# Fitting a helix to a DUF559 domain-containing protein

How does a small protein hold on to a surface that is part helix and part loop, with oily side chains beside hydroxyls, charges and backbone groups? Covering nonpolar surface is generally favorable, but burying a polar group without a partner carries a cost. That was the problem posed by this site on a bacterial DUF559 domain-containing protein.

The target sequence: MDSVRLNARELRNNMTNQERKLWAMLKNKSFYGFKFRRQYPIGNYIVDFICCSEKIIIEIDGGQHNNSENIEYDEQRTRYLESRGYRVLRFWNSEINENISGVYKKLQQEFKVVDI

The starting minibinder: NDIKREIKRLIAQVRRMMANGDDNKSIIEVAEKLLELLKFAEENTTDKKFIRYLKKYIAKVILALIILQ

Every structure and outcome here was computed, so the verdicts describe predicted interface quality, untested by experiment.

The binder met the target with its third helix. At one end, its K55 and K56 lay against the target's Y32, and its K60 paired with the target's D115. In the middle, binder A59 touched target Y32 and Y104. Farther along, binder L63, I66 and I67 covered a largely nonpolar patch that included target A24, M25 and I100. A script chose the substitutions, and each trial was built on the running best and compared with it.

## Beside the target's tyrosines

We begin with A59S, which improved the modelled interface. Serine kept alanine's contacts with the target's Y32 and Y104 and added a hydrogen bond to Y104. A tyrosine offers a hydroxyl as well as a ring, and serine probably supplied a polar partner at little cost in space. S59 was carried forward.

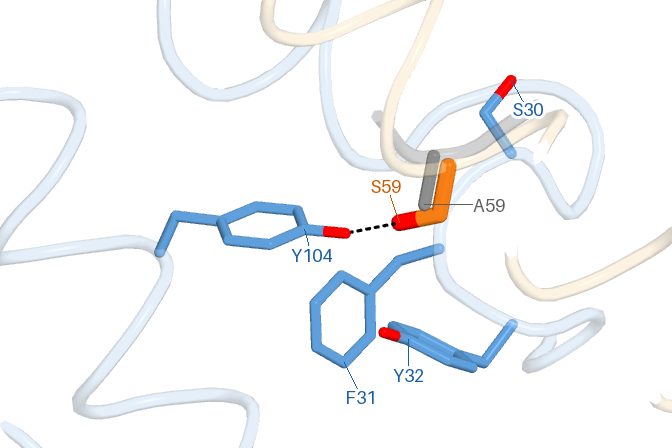
A59S is shown with target S30, F31, Y32 and Y104, the old side chain in gray, the new one in orange and the target residues in blue. Throughout, dashed lines are the polar contacts of just the one model drawn; some don't hold up in repeat predictions, and the text doesn't count them.

One turn back along the helix, K56A was predicted to be beneficial. In the running best, this lysine lay against target Y32 and formed a salt bridge with D115. Alanine gave up the bridge, kept Y32 and touched the target's I116. Binder K60 also settled against target Y104 and I116, while binder I66 replaced I67 against target I100. Closer nonpolar packing may have outweighed the lost charge pair, and A56 stayed.

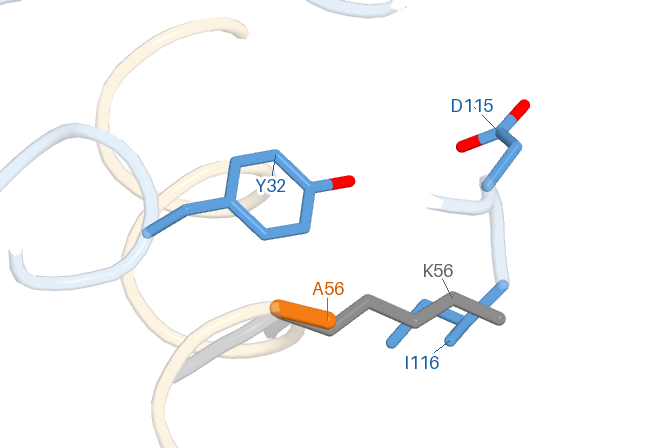
K56A is shown with target Y32, D115 and I116.

## The nonpolar patch and the neighboring loop

Next came L63I, and the modelled interface deteriorated sharply. Leucine had rested on the target's I100 and Y104, whereas the isoleucine variant could not be placed reliably. These side chains have the same atoms, but isoleucine branches right beside the backbone, which suggests that shape mattered here. Leucine remained.

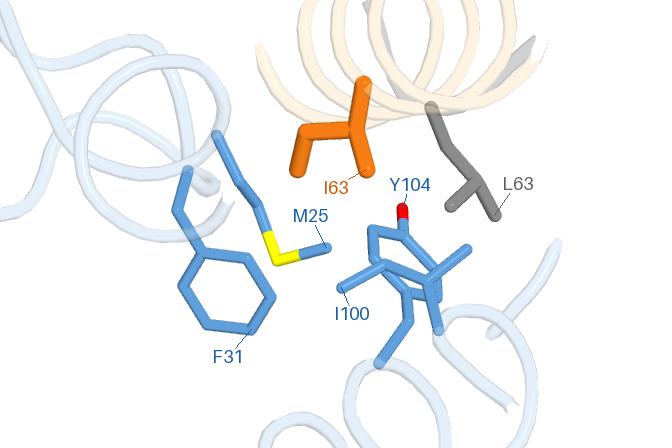
L63I is laid onto the earlier design's pose, with target M25, F31, I100 and Y104.

K55R was predicted to be neutral. Lysine had touched the target's Y32 and G33; arginine touched only Y32, and binder I66 lost its contact with target I100. One long, positively charged side chain apparently stood in for another. The running best did not change.

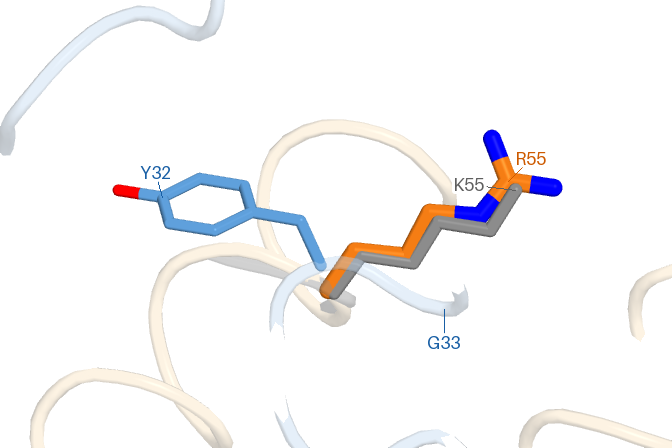
K55R is shown beside target Y32 and G33.

The pair I62V+L63H was expected to reduce affinity greatly. Binder I62 had only grazed target A24, M25 and S30, while L63 had covered I100 and Y104. No dependable binding arrangement emerged for the variant. A polar histidine on that nonpolar patch was a plausible cause, but this trial alone could not separate the two substitutions. The pair was dropped.

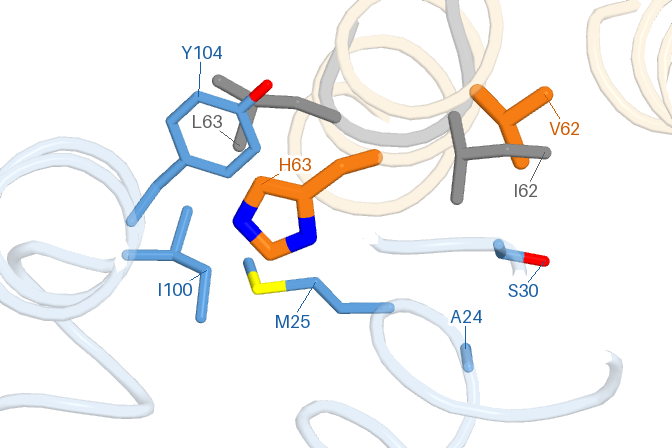
I62V+L63H is laid onto the earlier design's pose, with target A24, M25, S30, I100 and Y104.

For S59V, the prediction was strongly deleterious. Serine had contacted the target's Y32 and Y104, and with valine the binder's position became too uncertain to read contacts from. Valine lacks the hydroxyl that bonded to Y104, but so did the original alanine, so crowding by its branched side chain probably contributed. Serine was retained.

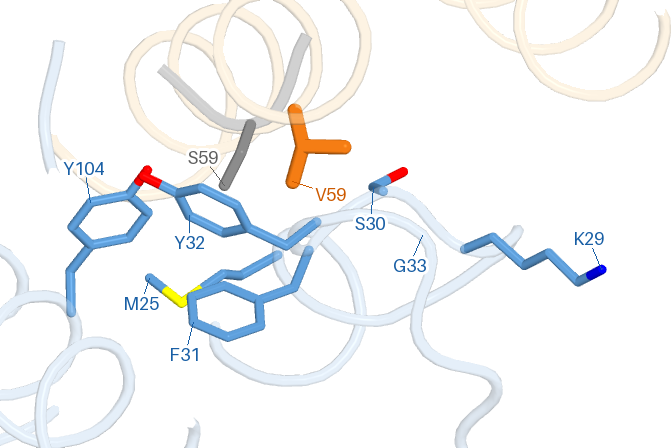
S59V is laid onto the earlier design's pose, among target residues including M25, F31, Y32 and Y104.

On its own, I62V was predicted to be helpful. Where isoleucine had skimmed the surface, valine sat against the target's M25 and S30, perhaps because a smaller side chain let the helix seat more closely. Binder K60 also exchanged its contacts with target Y104 and D115 for a hydrogen bond to the backbone of I116. V62 joined the running best, and the result pointed to histidine as the trouble in the earlier pair.

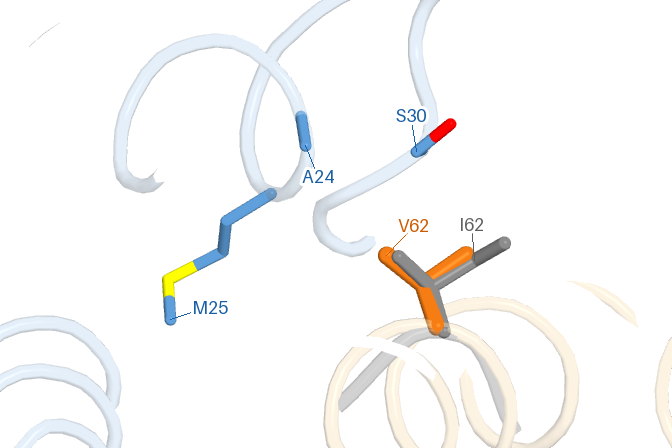
I62V is shown with target A24, M25 and S30.

## Around the end of the target chain

With the reversal A56K, the modelled interface deteriorated. Lysine still reached target Y32 but lost alanine's contact with I116, and binder Y57 and K60 stopped packing against I116 too. The long side chain seemed to disturb a whole cluster around that target residue, in keeping with the earlier trial at this position. Alanine kept its place.

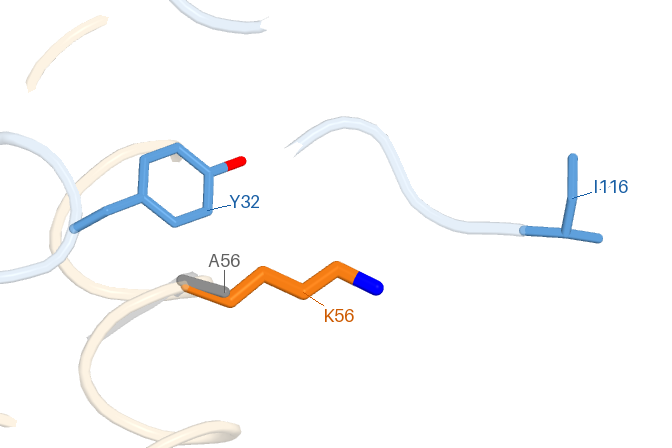
A56K is shown with target Y32 and I116.

Y53E was predicted to be very harmful. The binder's tyrosine had only brushed target I116, and glutamate found no consistent partner. Binder K60 lost its hydrogen bond to the I116 backbone while regaining target Y104 and D115. These contacts did not explain so large an effect. The substitution was discarded.

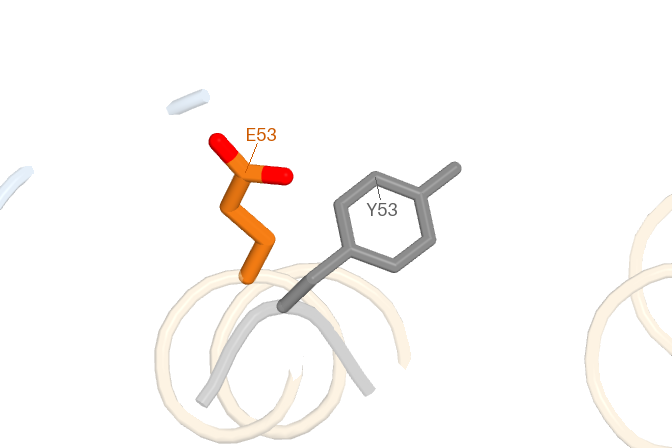
Y53E is shown with no target residue near enough to be drawn.

## Between the target's S30 and I100

Together, I58R+L63F were expected to reduce affinity. At binder position 58, contact with target S30 gave way to hydrogen bonds with the backbone of N28 and K29. Phenylalanine kept leucine's partners, target I100 and Y104, and added M25 and S101, but binder S59 no longer packed against Y104. The ring may have gained its contacts at a neighbor's expense, although either substitution could have been responsible. Neither was kept.

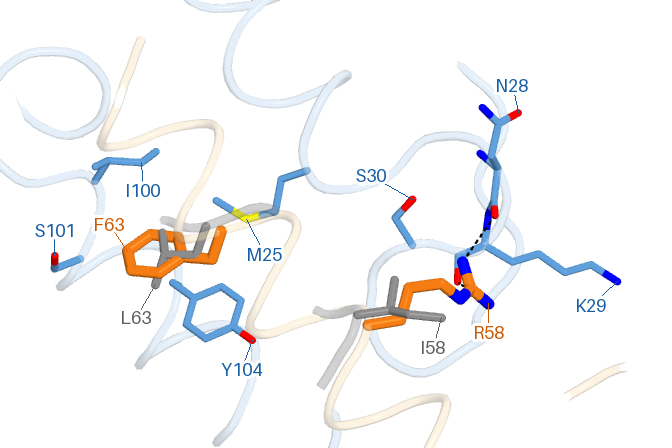
I58R+L63F is shown with target M25, N28, K29, S30, I100, S101 and Y104.

Taken alone, I58R was predicted to be harmless. Arginine traded isoleucine's contact with target S30 for a hydrogen bond to the backbone of N28, apparently an even exchange. That made phenylalanine the likelier liability in the preceding pair, even though it touched more of the target than leucine did. The running best kept I58.

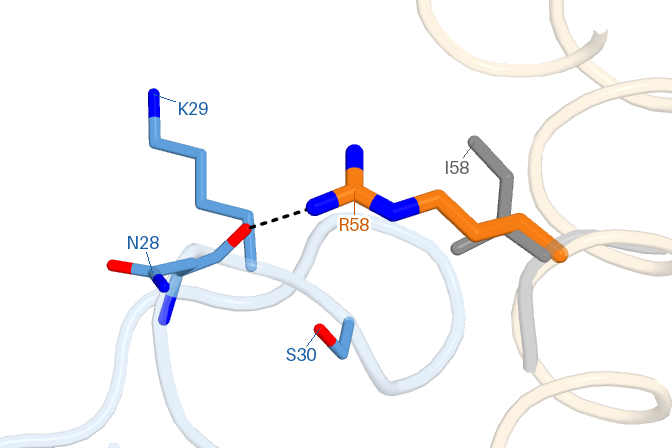
I58R is shown with target N28, K29 and S30.

## Along the binding helix

After I67P, the modelled interface deteriorated severely. Isoleucine had leaned on target I100, and the variant had no trustworthy placement. Proline lacks the backbone amide hydrogen that a helix uses, so it may have distorted this end of the helix as well as removing a nonpolar contact. It was set aside.

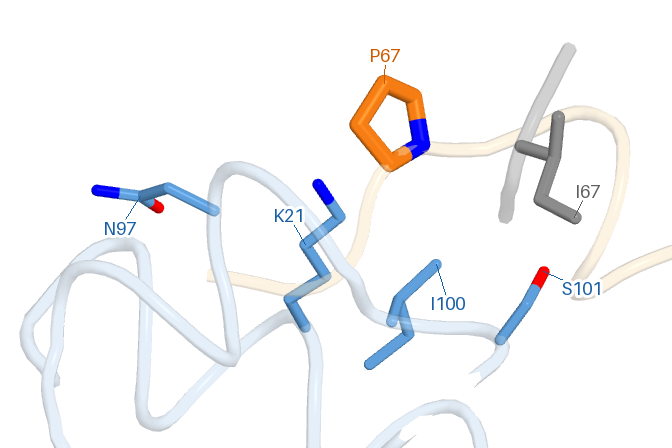
I67P is laid onto the earlier design's pose, with target K21, N97, I100 and S101.

At the other end of the interface, K55V was predicted to be highly deleterious. Lysine had stretched across target Y32 and G33, but no reliable complex was modelled with valine. Since arginine had been tolerated, the position probably called for length, positive charge or a residue more comfortable in a helix. Valine was not adopted.

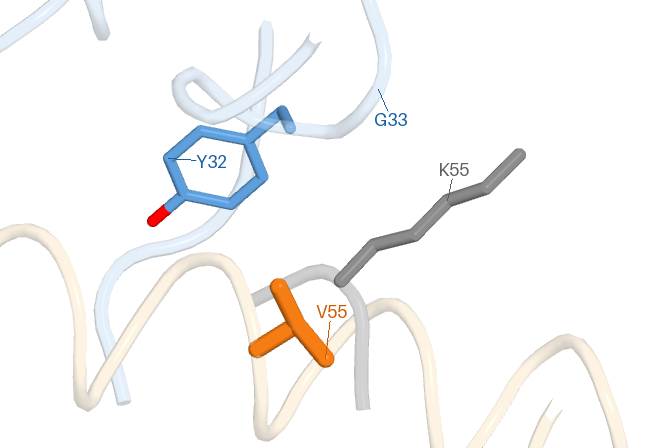
K55V is laid onto the earlier design's pose, with target Y32 and G33.

S59P was predicted to be harmful. Proline touched target F31 as well as Y32 and Y104, but the hydrogen bond to Y104 disappeared. Elsewhere, binder K39 gained a hydrogen bond to target S30, and binder K55 lost target G33. The missing hydroxyl and strain in the helix were plausible costs, though the contacts did not explain why proline fared less badly than valine. S59 stayed.

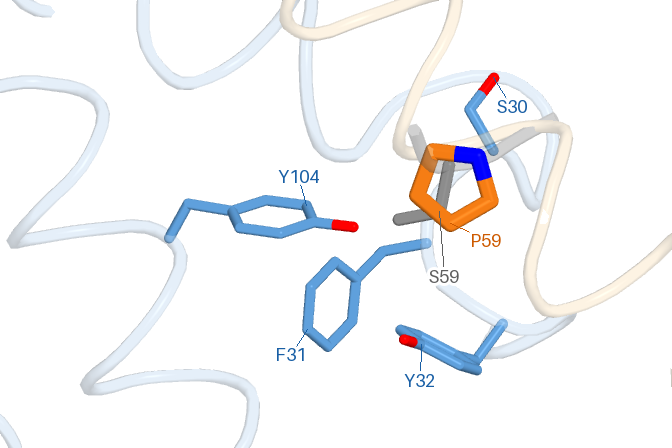
S59P is shown with target S30, F31, Y32 and Y104.

Then came I67V, which was expected to reduce affinity substantially. Isoleucine had rested against target I100, whereas valine scarcely reached I100 or S101. Binder K60 also switched from the target's I116 backbone to D115. The same trimming had been favored at position 62, but here the extra carbon seemed necessary to span the gap. Isoleucine was retained.

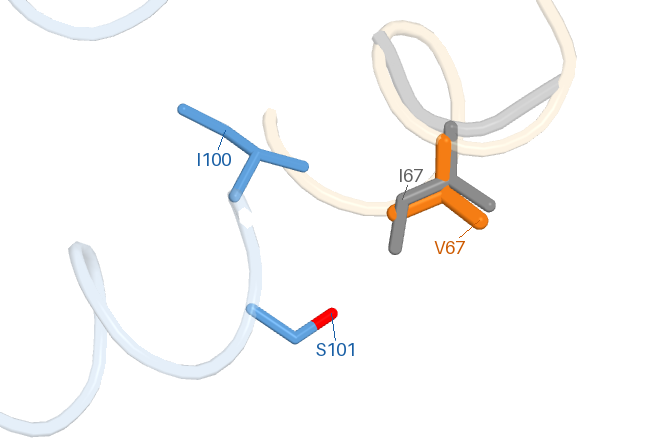
I67V is shown with target I100 and S101.

With K55R+Y57L, the modelled interface improved. Arginine preserved lysine's contacts with target Y32 and G33, and leucine took over tyrosine's contact with target I116. Binder K60 stopped packing against I116 but kept its hydrogen bond to that backbone and regained the salt bridge to target D115. Holding both polar interactions may have helped. K55R had been neutral in an earlier design and Y57L was never tried alone, so the credit belonged to the pair. Both were kept.

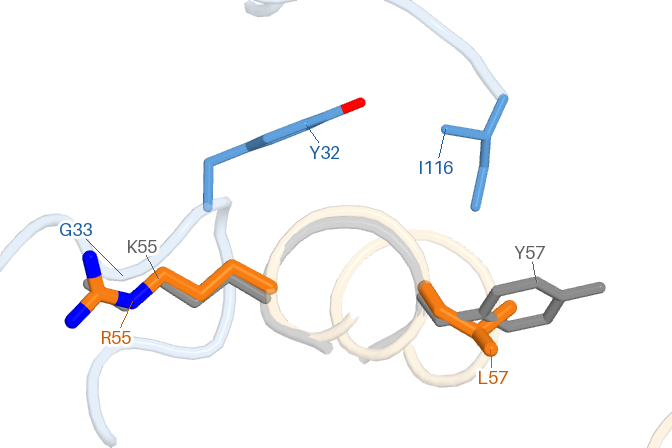
K55R+Y57L is shown with target Y32, G33 and I116.

## The whole interface

The best design overall carried K55R+K56A+Y57L+A59S+I62V. Its interface was confidently predicted and, as modelled, greatly improved over the starting one.

Its sequence: NDIKREIKRLIAQVRRMMANGDDNKSIIEVAEKLLELLKFAEENTTDKKFIRYLRALISKVVLALIILQ

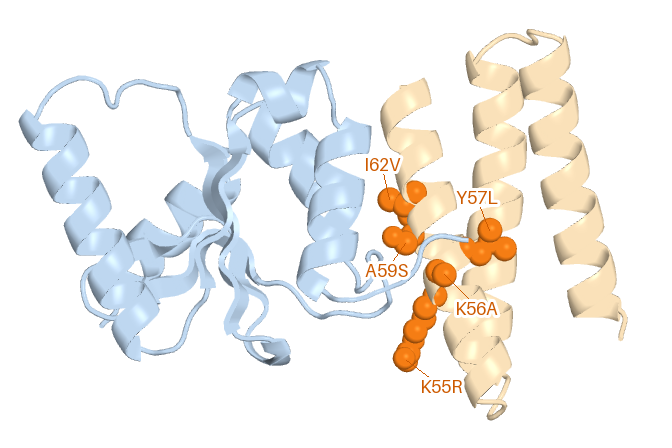
The final complex is shown with the target in pale blue, the binder in pale orange and the side chains that differ from the start as orange spheres.

So what did this target want from a binder? The predictions favored a helix with closely fitted aliphatic side chains over the nonpolar patch: leucine at 63 against target I100 and Y104, isoleucine at 67 reaching I100, and the smaller valine at 62 against target M25 and S30. Binder I66 covered target K21, A24 and M25, although no alternative was tried there.

Beside the tyrosines, they favored small residues, with serine at 59 bonding to target Y104 and alanine at 56 touching target Y32 and I116. Around these, the preferred arrangement had a long, positive side chain at 55 over target Y32 and G33, with arginine there accompanied by leucine at 57 against target I116. Binder K60, never itself varied, engaged the target's D115 and the backbone of I116. Position 58 accepted either isoleucine or arginine.

The predictions argued against valine at binder positions 55, 59 and 67, proline at 59 or 67, lysine at 56 and glutamate at 53. They also disfavored isoleucine at 63, and probably histidine and phenylalanine there. Across this site, they favored side chains whose length and branching suited the space over those that simply added bulk.